Client: The target is a rhodanese domain-containing protein: MGSISLEEFENLRDSGLLILDNRPTNDFAKSHIKNSINASINGSFEYMASCFFNKDEKLVIVCNAANSAESFLRLESEGYTNLYIFHYNLWNKEKLSLERVEAKNAKSYVKVMKDVSNIEDWELLHVKGVSGMPLKKLITNYQMISDGDVLYCGNGHKSMAAVSYLRTKNVFTTDIIGGLSAMLTDAPDLEI

The starting nanobody is: EVQLVESGGGLVQPGGSLRLSCAASGFTFSRAFMYWVRQAPGKGLEWVSEITAGRSYTKYPQSVRGRFTISRDNAKNTLYLQMNSLRPEDTAVYYCAKRPFYFEGDNLVLGDDVRGQGTLVTVSS

Here is the predicted structure of the unmutated complex.
Amino acid sequence: MGSISLEEFENLRDSGLLILDNRPTNDFAKSHIKNSINASINGSFEYMASCFFNKDEKLVIVCNAANSAESFLRLESEGYTNLYIFHYNLWNKEKLSLERVEAKNAKSYVKVMKDVSNIEDWELLHVKGVSGMPLKKLITNYQMISDGDVLYCGNGHKSMAAVSYLRTKNVFTTDIIGGLSAMLTDAPDLEI
Amino acid sequence: EVQLVESGGGLVQPGGSLRLSCAASGFTFSRAFMYWVRQAPGKGLEWVSEITAGRSYTKYPQSVRGRFTISRDNAKNTLYLQMNSLRPEDTAVYYCAKRPFYFEGDNLVLGDDVRGQGTLVTVSS
Repeated sequence: MGSISLEEFENLRDSGLLILDNRPTNDFAKSHIKNSINASINGSFEYMASCFFNKDEKLVIVCNAANSAESFLRLESEGYTNLYIFHYNLWNKEKLSLERVEAKNAKSYVKVMKDVSNIEDWELLHVKGVSGMPLKKLITNYQMISDGDVLYCGNGHKSMAAVSYLRTKNVFTTDIIGGLSAMLTDAPDLEI
Repeated sequence: EVQLVESGGGLVQPGGSLRLSCAASGFTFSRAFMYWVRQAPGKGLEWVSEITAGRSYTKYPQSVRGRFTISRDNAKNTLYLQMNSLRPEDTAVYYCAKRPFYFEGDNLVLGDDVRGQGTLVTVSS
């Protein structure tokens, strides 16, 4: 599956289009394109796309070249009709990064944490005292999230999607690397 | 292989106390919900207490609330049940049980329950 050119991508981006970046969460955090939402291809890619994009609107998938065909076909099979592929390695302009919190340090941030897991998972297991803000609720209620809030989910996929989305709304948050799974291992004195 | 080995049962007079222990091995103890169930003679299984993986939440049915306390030591892979103010109706075989959880992507998934062989508690004059 071929990529659109840098010029074509810039034209789509200049119209205010949001971008779906399906590269790994850690790679996205290190460097990404402005106004990108991370929905890792190895996470719940189709689910995340459906949270942020209508199936009939123009949608640019930013991906690693090796994942081009898979990226296109998976969303096409979900009914997306207006897809474009842009290979991340063609981007040679401004790149952004995100600050993150290591799971071993999570205890210091409990007062500003939000759990973005679905409600059923939050009800079964969450950091003591941390309220739930499931991803779909967060998207429609992003004004309830404050700059400096720290977001987590089970393994970090939903939380990076949330952090990246909030940045497009000028709300600046961080995630917990590896989510609740990592905190269970690396923060043994944290109450969960 | 998962093993749950209960100990600390025995004969005690009404109003007495016992502490049950459950030694766990063969799984990641900190990634399991742990609970106690009991089976009185001729009766079915009755849930007695539950504790979350991180020790944040404990739950008890009305029949034991205020008298029994569940706890866990994740460093020693051990679950405890402190039983106070024991009554003859507390006579039962007490089983330690686990419900493992793991993550599929971001989603929490519960596995199959596993139960130990039990320890007998007899409350009698």

Consultant: Every structure and binding effect discussed here is computed rather than measured.

Client: The binder's Gly54, in CDR2, hydrogen-bonds to target Ile192, and its Asp106, in CDR3, to the target backbone from Asn155 to Lys158. How do glutamine in place of Gly54 and lysine in place of Asp106 alter recognition?

Consultant: Predicted recognition worsens sharply, and no reliable pose emerges. Lysine probably mismatches a backbone stretch suited to a carboxylate, though either mutation could contribute. The starting design remains our template, the best so far.

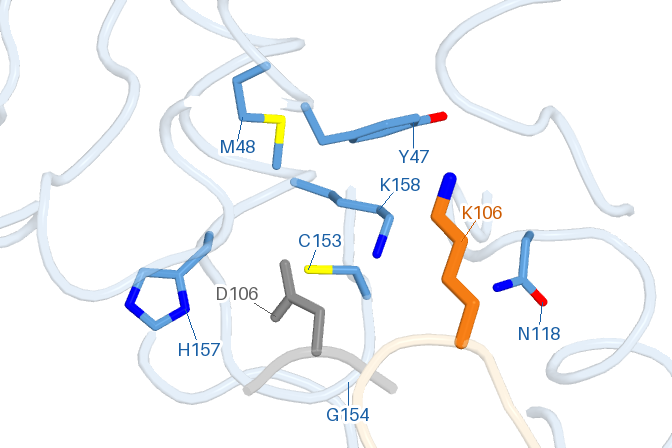
Lysine in place of Asp106, overlaid on the earlier pose near target Cys153 and Lys158, with the old side chain gray, the new orange and target residues blue. These views use one predicted model apiece and draw its polar contacts as dashes; only those that persist from model to model count as bonds in the text.

Client: Classify phenylalanine in place of Arg31 in CDR1, with valine for Arg55 and isoleucine for Ser56 in CDR2, and leucine for Asn107 in CDR3. On the target, Arg31 hydrogen-bonds to Ser181 and Thr185, Ser56 to Ile192 and Asn107 to Lys158; Arg55 grazes Ile192.

Consultant: Affinity-reducing, by prediction. The pose is uncertain, but these hydrophobic side chains cannot form hydrogen bonds, a plausible cost.

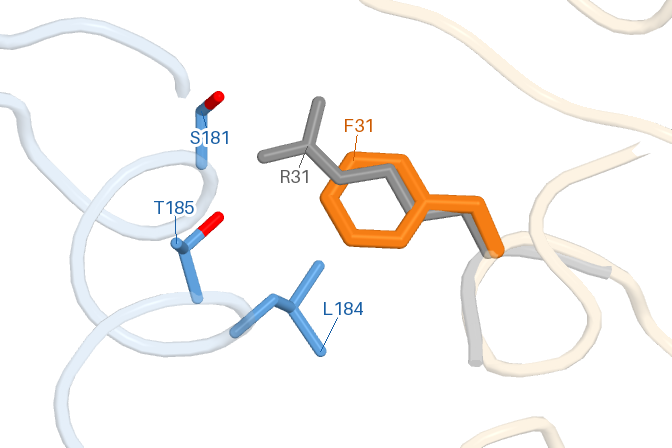
Phenylalanine in place of Arg31, with target Ser181, Leu184 and Thr185.

Client: Choose a label for proline in place of Ala53 and arginine in place of Tyr57. Neither original CDR2 residue holds a steady contact.

Consultant: Beneficial, as modelled, so this becomes the template. Pro53 rests against target Leu125 and Arg57 forms a salt bridge with target Glu123, while binder Arg31 gains bonds to the target backbone. Together these probably outweigh the contacts lost by binder Phe33 and Asn107.

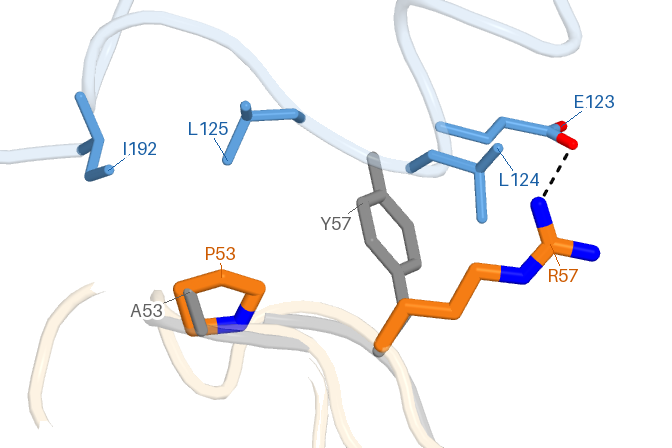
Arginine for Tyr57 and proline for Ala53 near target Glu123 and Leu125, with the old binder overlaid on the new pose.

Client: Rank tyrosine in place of Pro53 plus tryptophan in place of Asp106 against the template. The originals touch target Leu125 and the Asn155 to Lys158 backbone, respectively.

Consultant: The template is predicted to bind far more strongly. The mutant finds no convincing pose; bulky rings may fit poorly, and the carboxylate is gone.

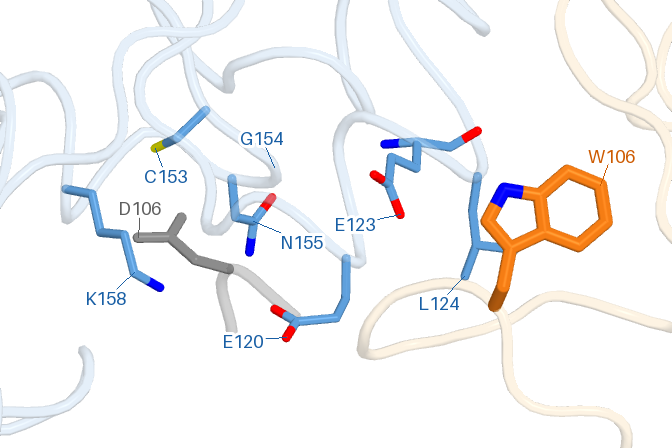
Tryptophan in place of Asp106, overlaid on the earlier pose near target Cys153, Asn155 and Lys158.

Client: Frankly, is asparagine in place of Arg57, with threonine for Phe103, good or bad news? Arg57 pairs with target Glu123; Phe103, in CDR3, lies against target Gly154, Leu180, Ser181 and Leu184.

Consultant: Very bad news for predicted binding. No dependable pose results. Giving up both a salt bridge and a ring against the target helix is the likely cause.

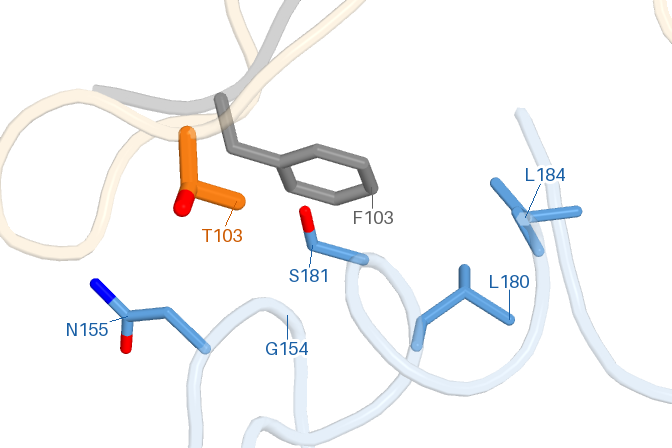
Threonine in place of Phe103, with target Gly154, Leu180 and Leu184.

Client: The binder's Phe33, in CDR1, contacts target Leu124, and its Ser56 now brushes target His126. How do tyrosine in place of Phe33 and leucine for Ser56 alter recognition?

Consultant: Modelled recognition worsens. Tyr33 still meets Leu124, while Leu56 has no lasting partner and binder Asp106 shifts a hydrogen bond from target His157 to Gly154. These small changes offer no clear explanation.

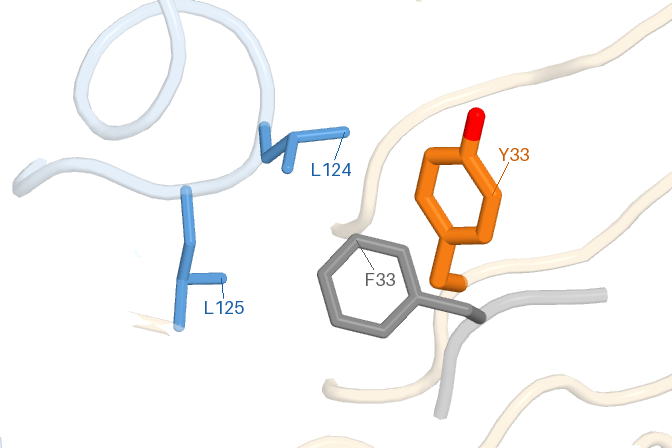
Tyrosine in place of Phe33, with target Leu124 and Leu125.

Client: Classify glycine in place of Pro100 with asparagine in place of Gly105, both in CDR3. Pro100 has no stable contact; Gly105's backbone bonds to target Asn155.

Consultant: Affinity-enhancing in the predictions, and both mutations join the template. Asn105 lightly touches target Asn42, Ser44, Asn155 and Lys158, while binder Asp106 gains packing and a backbone hydrogen bond with Asn155. The loop may settle better, through either mutation.

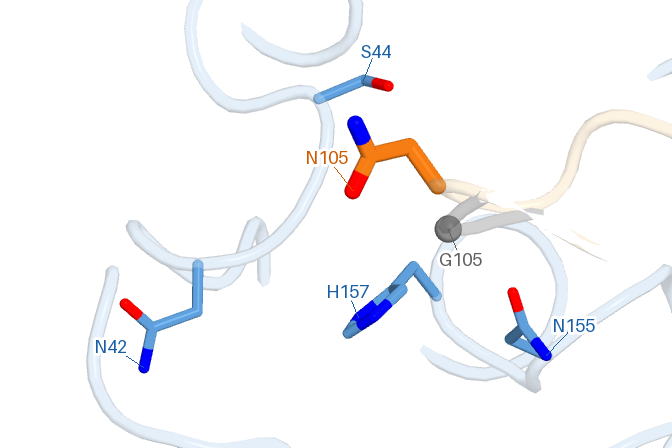
Asparagine in place of Gly105, with target Asn42, Ser44 and Asn155.

Client: Which label fits threonine in place of both Arg57 and Asn107, tyrosine for Phe101 and methionine for Phe103? Arg57 and Asn107 now make only glancing contacts. In CDR3, Phe101 sits against target Leu125 and Leu184, and Phe103 against the helix bearing Leu180.

Consultant: Strongly detrimental, as computed, with no trustworthy pose. Losing the ring at 103 is a plausible cause, but the mutations cannot be separated.

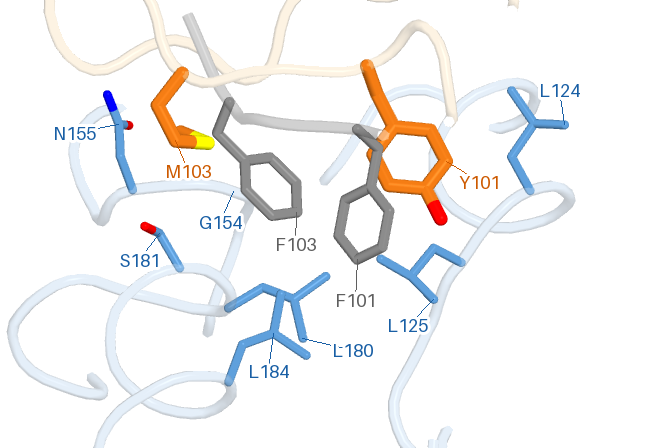
Methionine for Phe103 and tyrosine for Phe101, with target Leu125, Leu180 and Leu184.

Client: Rank serine in place of Gly54 plus aspartate in place of Asn107 against the template. Gly54 skims target Ile192, and Asn107 target Asn118, Asp121 and Lys158.

Consultant: The template is expected to bind more strongly. Ser54 still only skims Ile192. Asp107 forms a salt bridge with Lys158 but sits near the negative Asp121, so attraction and repulsion may offset each other. Losing glycine's backbone freedom could be the cost.

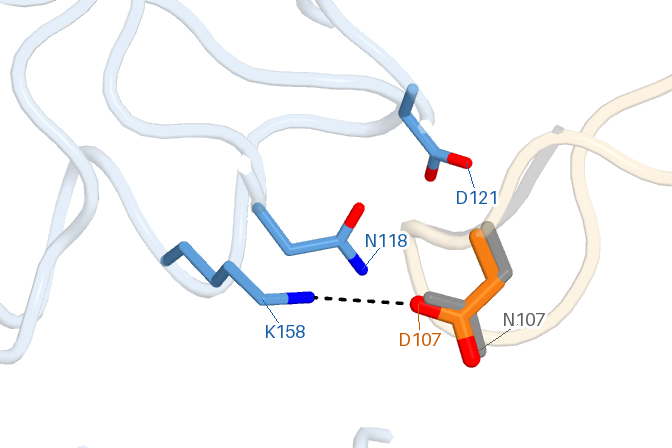
Aspartate in place of Asn107, with target Asn118, Asp121 and Lys158.

Client: Good or bad news: asparagine in place of Ser56, tyrosine for Phe101, and aspartate for both Glu104 and Asn107? On the target, Ser56 now bonds to Glu123's backbone, Phe101 contacts Leu125 and Leu184, CDR3's Glu104 grazes Asn155, and Asn107 grazes Asp121 and Lys158.

Consultant: Good news: predicted binding rises, making this the template. Asn56, Tyr101 and Asp104 keep their predecessors' contacts, Asp107 pairs with Lys158 close to Asp121, and binder Asn105 engages target Gly43 and Asn155. Tyr101 and Asp107 also appear in losing mutants, so the accompanying mutations seem to matter.

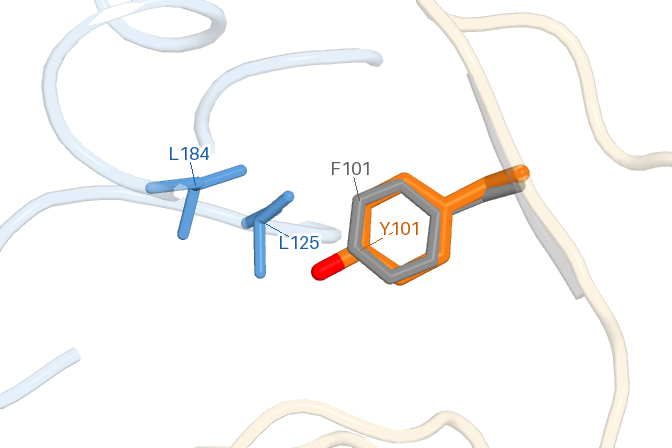
Tyrosine in place of Phe101, with target Leu125 and Leu184.

Client: How do threonine in place of Arg31 and tyrosine in place of Thr52 alter recognition? Arg31 now bonds to the target backbone at Leu184, Ala187, Pro188 and Leu190; Thr52, in CDR2, touches target Leu124.

Consultant: Recognition is predicted to worsen. Tyr52 retains Leu124, but Thr31 merely leans on Leu184. It is probably too short to reproduce arginine's hydrogen bonds.

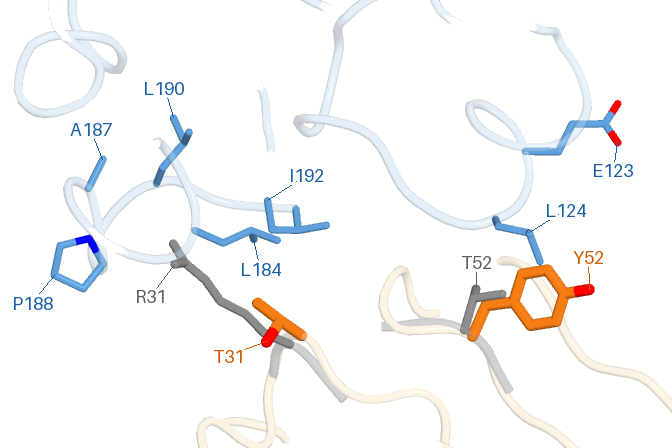
Threonine for Arg31 and tyrosine for Thr52, with target Leu124, Leu184 and Pro188.

Client: Classify leucine in place of Gly54, isoleucine for Tyr101, methionine for Phe103 and serine for Asn105. On the target, Gly54 brushes Ile192, the rings cover Leu125, Leu180 and Leu184, and Asn105 meets Gly43 and Asn155.

Consultant: Greatly affinity-reducing, as modelled. Leu54 reaches target His126 and Ser105 bonds to target Ser44, but Ile101 scarcely meets Leu125, and neither it nor Met103 holds Leu184. Lost hydrophobic packing probably outweighs the gains.

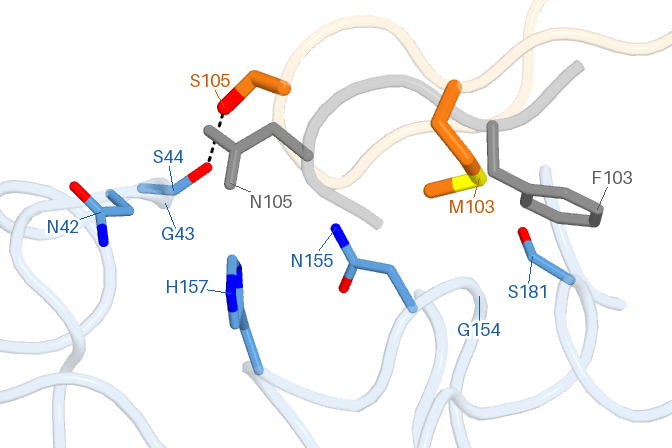
Methionine for Phe103 and serine for Asn105, with target Ser44, Gly154 and Asn155.

Client: Choose a label for leucine in place of Asp104 with threonine in place of Asn105. Asp104 grazes target Asn155; Asn105 bonds to it and touches target Gly43.

Consultant: Highly detrimental, by prediction. Without a credible pose the reason is unclear, though a greasy side chain beside a branched one might reshape the loop carrying binder Asp106.

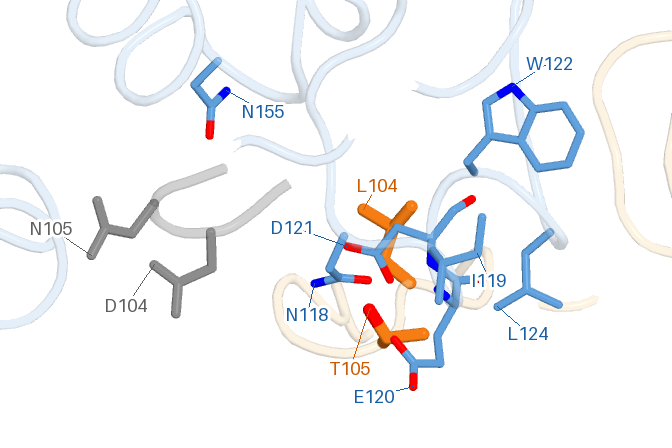
Threonine for Asn105 and leucine for Asp104, overlaid on the earlier pose near target Asp121, Leu124 and Asn155.

Client: Rank leucine in place of Arg31 plus asparagine in place of Asp106 against the template. Both originals grip the target backbone, around Pro188 and Gly156 respectively.

Consultant: The template is far stronger in predicted binding. The mutant cannot be placed reliably. Leucine lacks arginine's hydrogen-bond donors, and asparagine keeps aspartate's shape without its charge, so both grips may weaken.

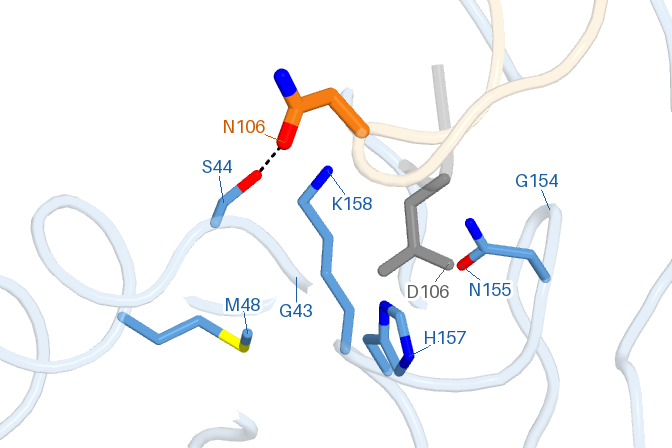
Asparagine in place of Asp106, with target Asn155, His157 and Lys158.

Client: Good or bad news: serine in place of Thr52, phenylalanine for Tyr101, leucine for Asp104 and glycine for CDR3's Leu108? On the target, Thr52 touches Leu124, Tyr101 meets Leu125 and Leu184, Asp104 skims Asn155, and Leu108 nestles against Asp121, Leu124 and Leu125.

Consultant: Bad news: computed binding suffers badly, and the pose is unresolved. Phe101 serves in earlier templates, so stripping away Leu108's side chain is a likelier cause, though Leu104 also recurs from a poor mutant.

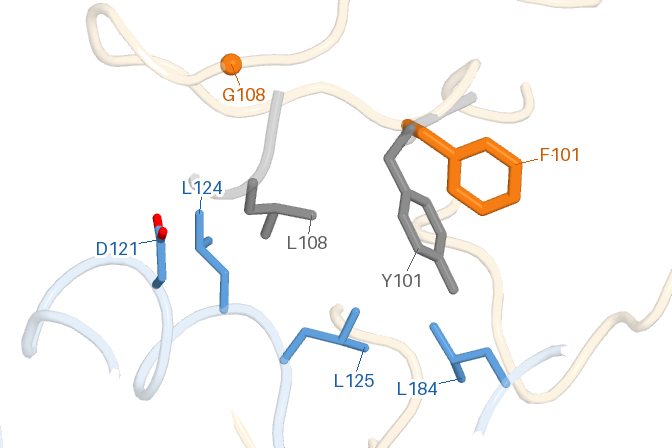
Glycine for Leu108 and phenylalanine for Tyr101, overlaid on the earlier pose near target Asp121, Leu124, Leu125 and Leu184.

Client: How does recognition change with isoleucine in place of Phe33, serine for Gly54, arginine for Asp104 and phenylalanine for Asn105? On the target, Phe33 covers Leu124 and Leu125, Gly54 grazes Ile192, Asp104 grazes Asn155, and Asn105 meets Gly43 and Asn155.

Consultant: It worsens in the predictions. Ser54 engages target Lys128 and Ile192, and Phe105 adds target Asn42, but Ile33 loses Leu124 and Arg104 has no steady partner. Binder Arg31 and Asp106 also lose some hydrogen bonding, which may help tip the balance.

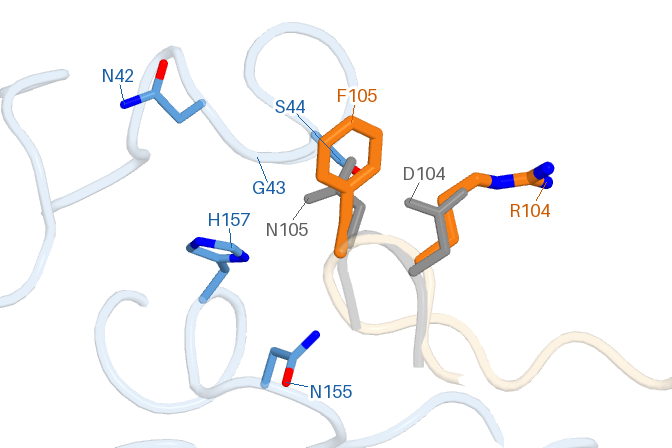
Phenylalanine for Asn105 and arginine for Asp104, with target Asn42, Gly43 and Asn155.

Client: Classify histidine in place of Tyr101 with phenylalanine in place of Asn105. Tyr101 spans target Leu125 and Leu184; Asn105 contacts target Gly43 and Asn155.

Consultant: Severely affinity-reducing, as computed, with no settled pose. The smaller, more polar histidine may suit those leucines poorly, though Phe105 could share the blame.

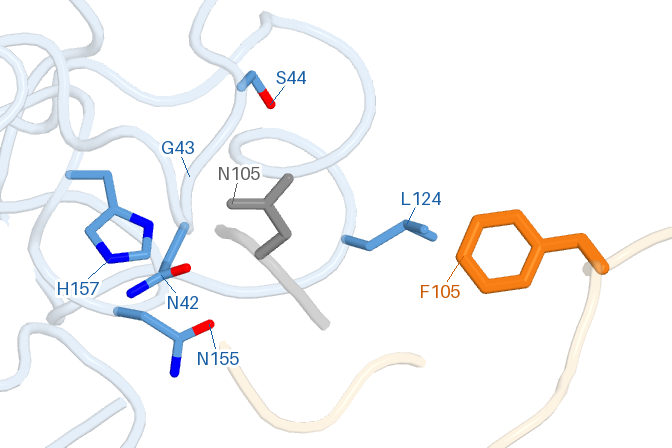
Phenylalanine in place of Asn105, overlaid on the earlier pose near target Asn42, Gly43 and Asn155.

Client: Which label fits histidine in place of Phe33 with isoleucine in place of Leu108? Both originals lie against target Leu124 and Leu125, and Leu108's backbone bonds to target Asp121.

Consultant: Very detrimental, as modelled. Ile108 keeps Asp121 and Leu124, His33 only brushes Leu124, and neither holds Leu125. Poorer coverage of that leucine pair is the likely reason.

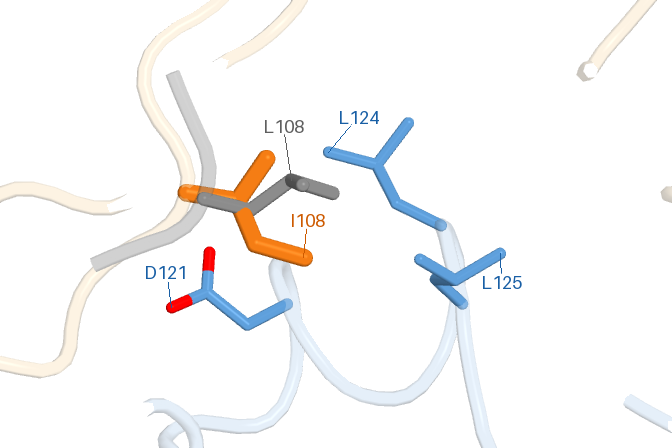
Isoleucine in place of Leu108, with target Asp121, Leu124 and Leu125.

Client: Which design is best overall?

Consultant: The template carrying Pro53, Asn56, Arg57, Gly100, Tyr101, Asp104, Asn105 and Asp107. It is predicted to bind far better than the start, with moderate confidence in its interface: EVQLVESGGGLVQPGGSLRLSCAASGFTFSRAFMYWVRQAPGKGLEWVSEITPGRNRTKYPQSVRGRFTISRDNAKNTLYLQMNSLRPEDTAVYYCAKRGYYFDNDDLVLGDDVRGQGTLVTVSS

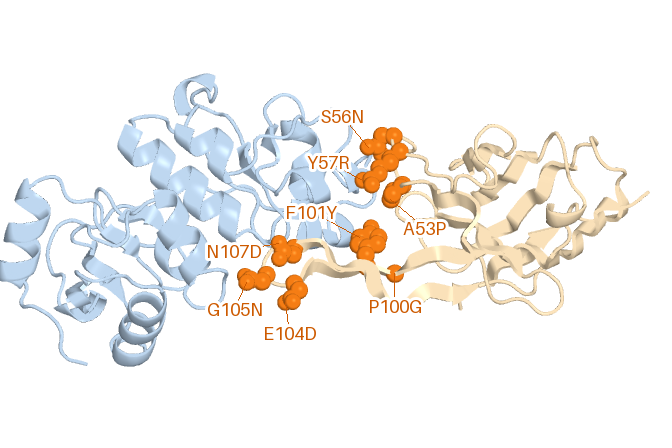
The final complex, with the target pale blue, the binder pale orange and side chains that differ from the start as orange spheres.

Client: What does this target want from a binder?

Consultant: The predictions favor hydrophobic cover for target Leu124, Leu125, Leu180 and Leu184: phenylalanine at binder positions 33 and 103, tyrosine or phenylalanine at 101, leucine at 108 and proline at 53. They also favor two charged anchors on the target backbone, the binder's long Arg31 and compact Asp106.

Around these, binder Asn56 and Arg57 suit target Glu123, Asp107 pairs with target Lys158 despite nearby Asp121, and Gly100 with Asn105 may help seat CDR3. Every mutant combines mutations, so individual roles remain inferences. On that evidence, avoid replacing either anchor or Gly54, putting histidine or nonaromatic residues at the ring positions, or trading central leucine packing for new contacts at the rim.